Client: Which surface of the target does this antibody Fv cover?

Consultant: The target is a death-on-curing family toxin from a type II toxin-antitoxin system of Alphaproteobacteria. The Fv covers a hydrophobic patch of helices and strands, bordered by two acidic stretches, one in mid-chain and one at the C-terminus. All structures and binding effects here come from computation, not experiment.

Client: The target sequence is: MAIKGRTGILSEAGLQSALDRPYSGYYRPIYAKAAALVESLTQNHGFLDGNKRTAVALMFLMLHRSRYSLGSNDDEIERMVIAAATGDMRFEALKAWFKASIMSFDEIFDGQDG

The starting Fv is: VH: QVQLVQSGAEVKKPGSSVKVSCKASGGIKSNYVISWVRQAPGQGLEWMGWIRIKSGTTNYAQKFQGRVIITADESSNTAYMELNSLKSEDTAVYYCAKVRNFLDLVELRVRFSAMDIWGQGTMVTVSS VL: DIVLTQTPLSLPVSLGDQASISCRSSQSLDDSYGGTQLHWYLQKPGQSPKLLIYKASNRASGVPDRFSGSGSGTDFTLKISRVEAEDLGVYFCSQTDRNFVFTFGAGTKLELK

Co-folded model of the target and the binder:
């Protein structure tokens, strides 16, 4: 029986660096900030399934504080995070993904009308 | 208040295609989700797919994957459903319906709710 | 896909009767945060379906008080306290899931004895 590796944990410094990156001044539109956040969170050493949920939660916290959400379904979001974590999607691909997926609260509430 | 008006009835031969339109009017220009549902004579309702008009994002029922193409023209608020390689069992009334979006305040995600406004239906008859 | 099983498939009634229609889902439809996306539609003869009940128990605009929906988990019920002639037709339950997939029950035909 093989012993599975231990759960990875983000270092406090690594987590703080990932949270700071979107607001460094290099990422002006919200979809670029979201891409920067998700790339940094998923590329930290020791990223695991627990970090995947943390990345999603922090991503949505950022978006909603800025009055945005995603129109993507749960499977699409999961595939995006896995691709970010494996390196299959890097910053420019993530930015394009978020640009296509982001909805403002105004758009969401307009879609709830009649 | 929003209304959905569909194109007229069609008679088609097997092997051909049909394209039904669904125009949304009477509301603020908005990010409508239009779903397509069909009903064969004497049968139940069968979901085919939906489109978000503004983005063109679609989702198709597994049964229709590869045969159905749903498109939209944002400038006219019109959705289209094209069904290819028609067979006699595709004889049905085809409805469009508007899906309500809402923001789930706990998970902070867009969700779908009911189909609250339905078009009048388009009869498509496939006969040799 | 979530399967919805309606019973009965045919429900003969007299005007004034109470009617009850069941919808059972193959999976729990419980939503941790805002109710169940289980809906009821009425299709009168020759007409498009119309939304009757949304989120298990909420009447759509213009729907009379005699209609009520209830249930949670896998078991849902539509009740009509006193059937009127305009209530005749086919009732469908429907659900929407987290992947934006819709499914329908097979329908229950409410008809005069």
């Amino acid at each position: 029986m093989a012993i599975k590796g231990r759960t990875g944990i983000l270092s406090e410094a690594g987590l703080q660096s990932a949270l700071d990156r979107p607001y460094s001044g290099y990422y002006r539109p919200i979809y670029a900030k979201a891409a920067a956040l998700v790339e940094s969170l998923t590329q930290n050493h020791g990223f695991l399934d627990g970090n995947k949920r943390t990345a999603v939660a922090l991503m949505f916290l950022m978006l909603h504080r800025s009055r945005y959400s995603l129109g993507s379904n749960d499977d699409e979001i999961e595939r995006m995070v896995i691709a970010a974590a494996t390196g299959d999607m890097r910053f420019e691909a993530l930015k394009a993904w978020f640009k296509a997926s982001i909805m403002s609260f105004d758009e969401i509430f307009d879609g709830q009308d009649g | 208040q929003v209304q959905l008006v569909q194109s007229g009835a069609e008679v088609k031969k097997p092997g051909s295609s049909v394209k039904v339109s669904c125009k949304a009017s009477g509301g603020i220009k908005s990010n409508y989700v239009i779903s397509w549902v069909r009903q064969a004579p004497g049968q139940g309702l069968e979901w085919m797919g939906w489109i978000r008009i503004k983005s063109g994002t679609t989702n198709y029922a597994q049964k229709f994957q590869g045969r159905v193409i749903i498109t939209a023209d944002e400038s006219s608020n019109t959705a289209y459903m094209e069904l290819n390689s028609l067979k006699s069992e595709d004889t049905a009334v085809y409805y469009c319906a508007k899906v309500r979006n809402f923001l789930d305040l706990v998970e902070l995600r867009v969700r779908f709710s009911a189909m609250d406004i339905w078009g009048q239906g388009t009869m498509v008859t496939v006969s040799s | 896909d979530i399967v919805l099983t309606q019973t009965p498939l045919s429900l003969p009634v007299s005007l004034g009767d109470q009617a009850s229609i069941s919808c059972r889902s193959s999976q729990s439809l419980d939503d941790s945060y805002g109710g169940t996306q289980l809906h009821w539609y009425l299709q009168k003869p020759g007409q498009s379906p119309k939304l009757l009940i949304y989120k298990a128990s909420n009447r759509a605009s213009g729907v009379p008080d005699r209609f009520s929906g209830s249930g949670s988990g896998t078991d849902f019920t539509l009740k009509i306290s006193r059937v009127e002639a305009e209530d005749l037709g086919v009732y469908f339950c429907s659900q929407t899931d987290r992947n934006f997939v819709f499914t329908f029950g097979a329908g229950t035909k409410l008809e005069l004895k």

HC and LC mark the binder's heavy and light chains, each numbered sequentially. What happens with HC Ile28 to Leu and LC Asn99 to Pro?

Consultant: HC Ile28 grazes target Asp110 and Asp113, while LC Asn99 hydrogen-bonds to target Asp75. Predicted binding is reduced, so the starting design remains the baseline. No reliable pose emerges, but proline lacks both a polar side chain and a backbone NH, which probably costs the bond to Asp75.

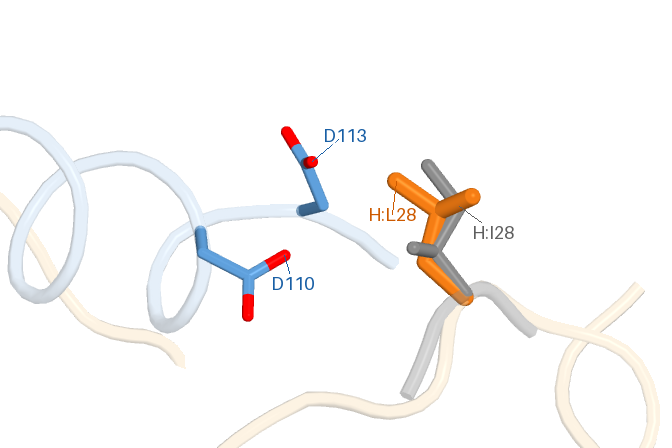
HC Ile28 to Leu near target Asp110 and Asp113, with the old side chain gray, the new one orange and target residues blue. These views use one predicted model apiece and draw its polar contacts as dashes; only those that persist from model to model count as bonds in the text.

Client: What about HC Arg100 to Lys with HC Leu108 to Gln?

Consultant: HC Arg100 rests against target Gln112 and hydrogen-bonds to its backbone. HC Leu108 lies on target His64, with backbone hydrogen bonds to that residue and target Ser69. This candidate underperforms in silico and is dropped. Its placement is uncertain. Glutamine may be too polar for the leucine's site, or lysine may fail to reproduce arginine's bonding.

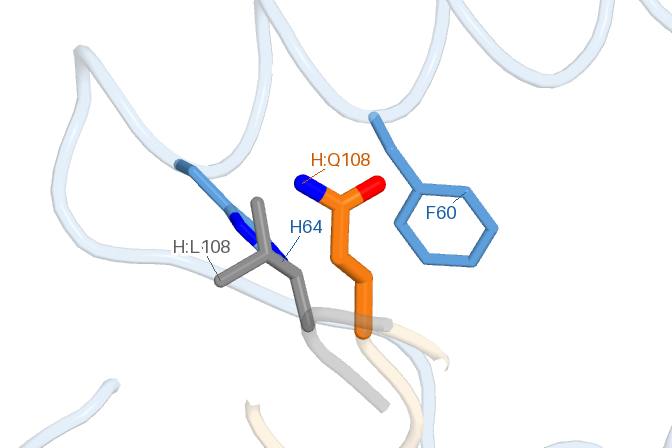
HC Leu108 to Gln, with target Phe60 and His64.

Client: And HC Asn101 to Asp with HC Arg109 to Asp?

Consultant: The backbone of HC Asn101 hydrogen-bonds to target Gln112. HC Arg109 leans on target Phe60 and forms a salt bridge with target Asp74. Computed binding goes down, and the baseline stands. There is no dependable structure to inspect, but adding two carboxylates near an acidic surface plausibly turns attraction into repulsion.

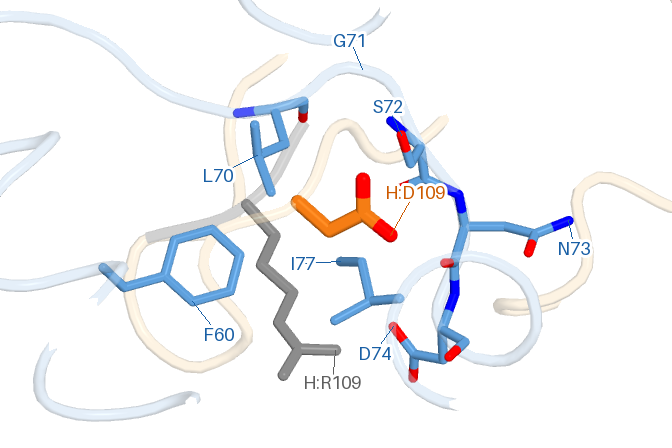
HC Arg109 to Asp, with target residues including Phe60, Asp74 and Ile77.

Client: How do HC Lys29 to Pro and LC Gly34 to Val fare?

Consultant: HC Lys29, in CDR-H1, only brushes target Asp110, and LC Gly34, in CDR-L1, has no lasting target contact. The pair is computed to be favorable and joins the baseline. HC Pro29 packs against target Asp110, and the backbone of HC Ser30 hydrogen-bonds to the same residue. HC Leu103 also gains contact with target Phe109, and HC Val110 with target Met103. Proline may hold its loop in a useful shape, though the valine could contribute indirectly.

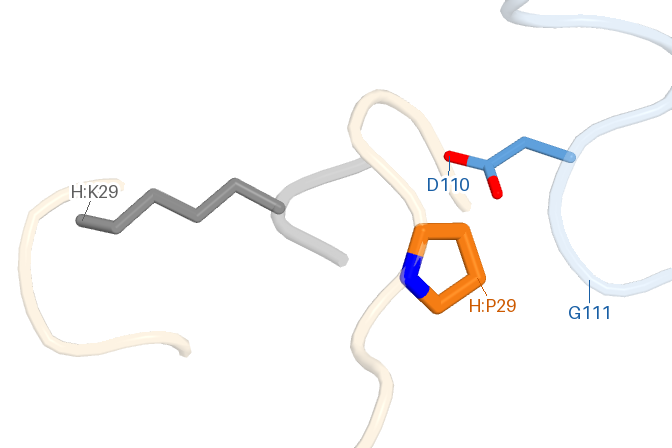
HC Lys29 to Pro, with target Asp110 and Gly111.

Client: What comes of HC Pro29 to Ala with HC Val110 to Phe?

Consultant: HC Pro29 sits on target Asp110, and HC Val110, in CDR-H3, nestles among target Leu70, Met103 and Ile108. The predicted effect is negative, so neither is kept. Alanine still meets Asp110, but phenylalanine touches target Gly71 and Ile108, leaving Leu70 and Met103. The backbone bonds from HC Ser30 and HC Asn101 disappear, as does the salt bridge from HC Lys54 to target Glu107. The ring may be too bulky, displacing the neighboring loops.

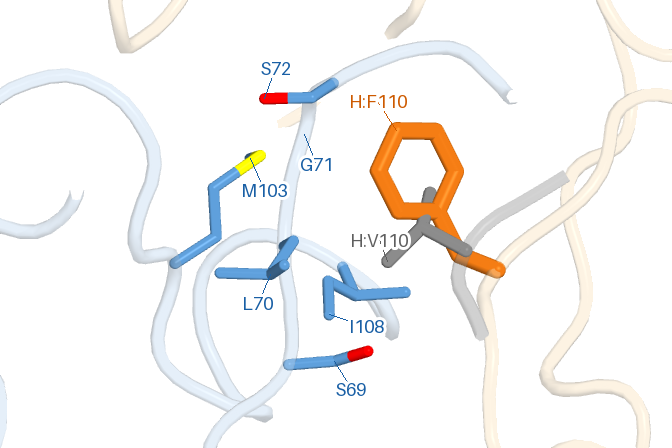
HC Val110 to Phe, with target residues including Leu70, Gly71, Met103 and Ile108.

Client: Suppose the substitutions are HC Ser30 to Phe and LC Asn99 to Tyr?

Consultant: HC Ser30 has its backbone bond to target Asp110. In this baseline, LC Asn99 in CDR-L3 forms a web of hydrogen bonds with target Asn73, Asp74 and Asp75. Computed binding goes down sharply, and the candidate is discarded. The complex cannot be modelled with confidence. Large rings probably fit poorly where small polar residues approach the target so closely.

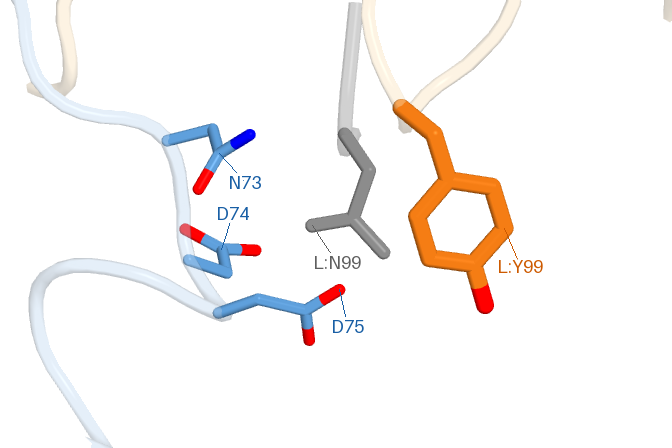
LC Asn99 to Tyr, with target Asn73, Asp74 and Asp75.

Client: What about HC Arg52 to Lys and HC Asn101 to Ser?

Consultant: HC Arg52, in CDR-H2, lies against target Met103, and HC Asn101 has its backbone bond to target Gln112. The combination is computed to be unfavorable and is set aside. Lysine hydrogen-bonds to the target backbone at Gly71, and serine at Ile108. Other gains include a salt bridge from HC Lys98 to target Asp110. However, HC Pro29 and HC Ser30 let go of Asp110, and HC Arg111 loses its salt bridge to target Asp74. These losses seem to outweigh the gains.

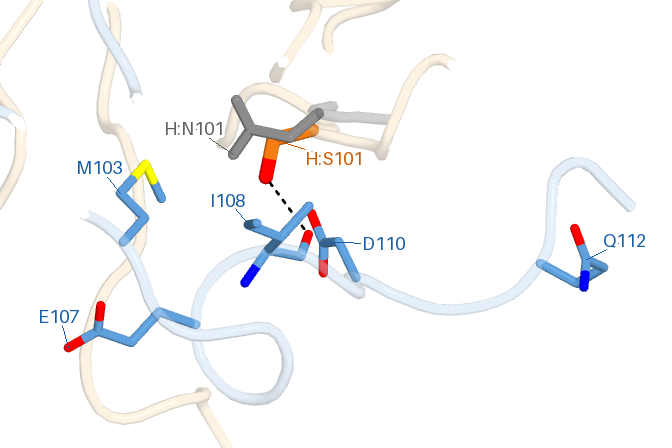
HC Asn101 to Ser, with target residues including Ile108, Asp110 and Gln112.

Client: And HC Arg100 to Gly with HC Arg109 to Tyr?

Consultant: HC Arg100 now just skims target Gln112, while HC Arg109 still engages target Phe60 and Asp74. Predicted binding is greatly reduced, leaving the baseline in place. No trustworthy pose is available. Both replacements of HC Arg109 remove the positive charge facing Asp74, which suggests that it matters, although glycine could also loosen CDR-H3.

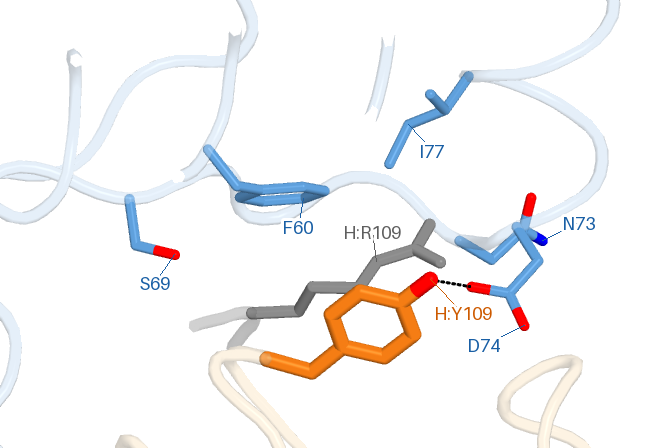
HC Arg109 to Tyr, with target residues including Phe60, Asn73 and Asp74.

Client: How does HC Arg52 to Thr do alongside HC Thr57 to Ser?

Consultant: HC Arg52 contacts target Met103, and HC Thr57 lightly touches target Glu76. The pair underperforms in silico and is not retained. The new threonine hydrogen-bonds to the backbone of target Gly71, and the serine to Glu76. HC Ser30 trades target Asp110 for target Glu107, HC Asn31 swaps packing for hydrogen bonds, and HC Lys54 loses its salt bridge. As with lysine at this position, giving up the Met103 contact may shift the nearby loops.

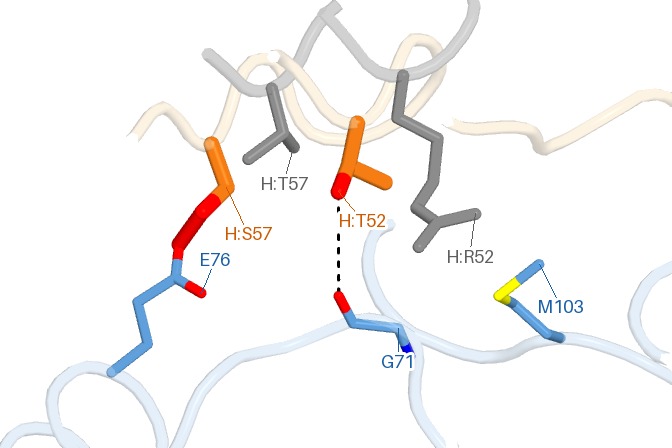
HC Arg52 to Thr and HC Thr57 to Ser, with target Gly71, Glu76 and Met103.

Client: What happens with HC Asn101 to Gln and HC Ala114 to Gly?

Consultant: Both sit in CDR-H3, where HC Asn101 bonds through its backbone to target Gln112 and HC Ala114 makes no consistent target contact. Predicted binding is improved, making this the baseline. Glutamine only grazes target Met103, Ile108 and Gln112, glycine gains no stable contact, and HC Ser30 loses its backbone bond to target Asp110. The contacts do not explain the gain.

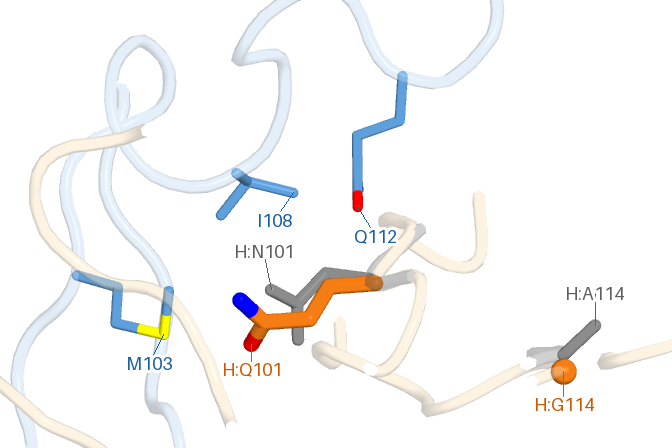
HC Asn101 to Gln and HC Ala114 to Gly, with target Met103, Ile108 and Gln112.

Client: What about HC Glu107 to Ser with LC Gly35 to Pro?

Consultant: HC Glu107 brushes target Phe60, and LC Gly35 has no persistent partner on the target. The predicted effect is positive, and both are carried forward. The new residues touch the target no more than the old ones. HC Arg52 even loses a hydrogen bond to the backbone of target Gly71, and HC Leu103 its packing against target Ile108, so contacts offer no explanation. Removing a negative charge near an acidic target may help, as may stiffening CDR-L1.

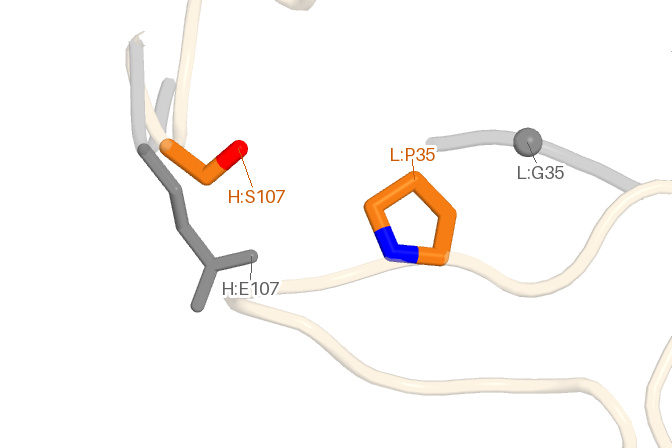
HC Glu107 to Ser and LC Gly35 to Pro, with no target residue near enough to draw.

Client: And HC Ser107 to Thr with LC Asn99 to Gln?

Consultant: HC Ser107 makes glancing contact with target Phe60. LC Asn99 fits against target Asn73 and Asp75, hydrogen-bonding to the latter's side chain and backbone. Computed binding goes down, so the baseline holds. Glutamine bonds to Asn73 and Asp75 but misses the Asp75 backbone. LC Arg98 loses its backbone pairing with target Asp74, although HC Val110 regains target Met103. Glutamine's extra methylene may push CDR-L3 out of register, but threonine's share is unknown.

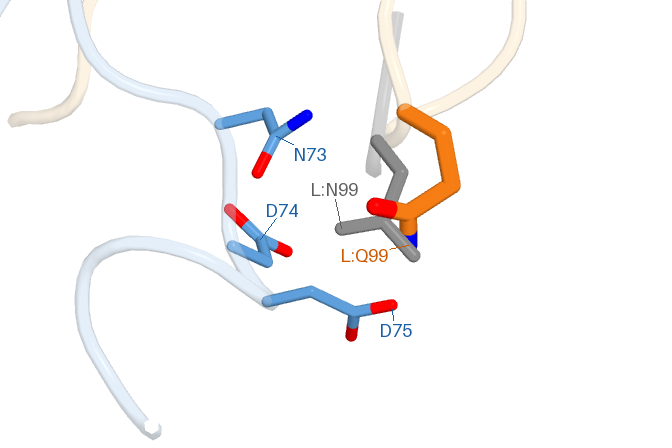
LC Asn99 to Gln, with target Asn73, Asp74 and Asp75.

Client: How about HC Ser30 to Leu and LC Phe100 to Tyr?

Consultant: In the current baseline, HC Ser30 hydrogen-bonds to target Asp110 through both backbone and side chain. LC Phe100 covers target Ser72 and Asn73. This candidate underperforms in silico by a wide margin and is dropped. Leucine merely skims target Glu107 and Asp110, and tyrosine keeps only Asn73. Losing the serine's bonds is a likely cost, and the added hydroxyl may dislodge the ring.

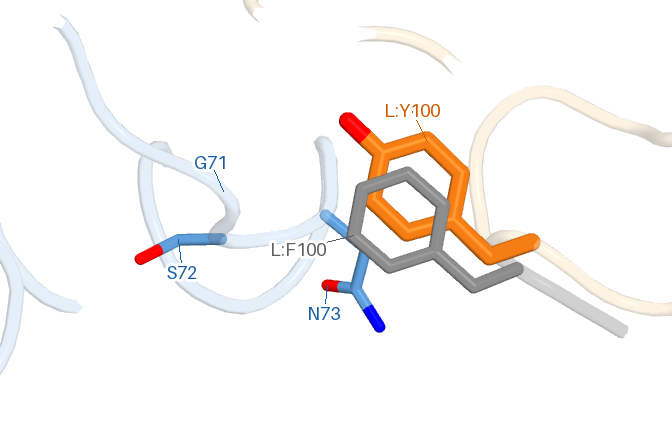
LC Phe100 to Tyr, with target Gly71, Ser72 and Asn73.

Client: What do HC Lys54 to Glu and LC Arg98 to Phe do?

Consultant: HC Lys54 forms a salt bridge with target Glu107, while LC Arg98 lies against target Asp74, paired backbone to backbone. The predicted effect is strongly negative, and neither is adopted. The new glutamate puts a negative charge beside Glu107, whereas phenylalanine preserves both Asp74 contacts. Repulsion is the likelier cause, though losing the arginine's charge may add to it.

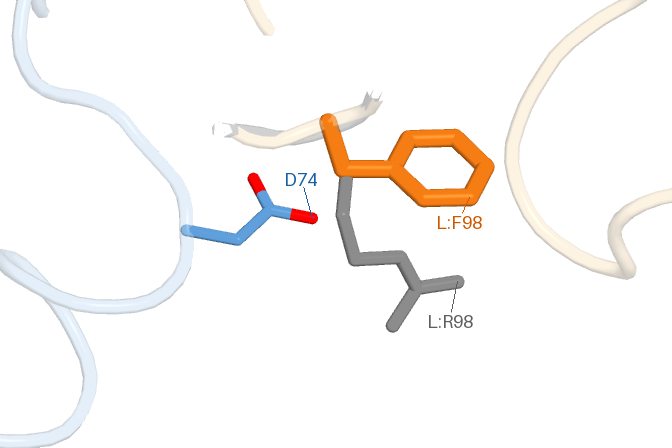
LC Arg98 to Phe, with target Asp74.

Client: Which design comes out best overall?

Consultant: It combines HC Lys29 to Pro, HC Asn101 to Gln, HC Glu107 to Ser, HC Ala114 to Gly, LC Gly34 to Val and LC Gly35 to Pro. Predicted binding is much improved over the start, and the interface is modelled with confidence. Its sequence is: VH: QVQLVQSGAEVKKPGSSVKVSCKASGGIPSNYVISWVRQAPGQGLEWMGWIRIKSGTTNYAQKFQGRVIITADESSNTAYMELNSLKSEDTAVYYCAKVRQFLDLVSLRVRFSGMDIWGQGTMVTVSS VL: DIVLTQTPLSLPVSLGDQASISCRSSQSLDDSYVPTQLHWYLQKPGQSPKLLIYKASNRASGVPDRFSGSGSGTDFTLKISRVEAEDLGVYFCSQTDRNFVFTFGAGTKLELK

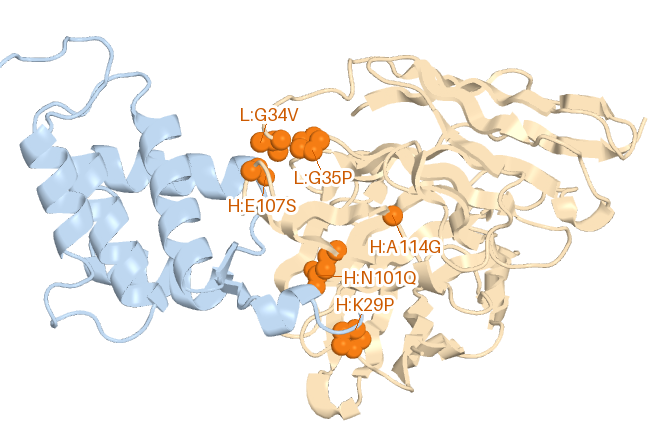
The whole final complex, with the target pale blue, the binder pale orange and side chains that differ from the start as orange spheres.

Client: So what does this target want from a binder?

Consultant: The predictions favor an aliphatic center in CDR-H3: HC Leu103 on target Phe105 and Phe109, HC Leu108 on target Phe60, Leu61 and His64, and a compact HC Val110 on target Leu70 and Ile108. Around it they favor positive charges, with HC Arg109 and HC Arg111 at target Asp74, HC Lys54 at target Glu107, and HC Arg52 lying against target Met103.

Small polar residues suit the edges: HC Ser30, beside HC Pro29, at target Asp110, and LC Asn99 at target Asp75. The latter is flanked by the LC Arg98 backbone at target Asp74 and the LC Phe100 ring on target Ser72 and Asn73.

Because the substitutions come in pairs, individual preferences remain inferences. Still, the predictions argue against adding acidic residues, removing salt bridges or enlarging closely fitted side chains. They favor keeping that core intact and varying loop positions that touch the target lightly, only through the backbone, or not at all.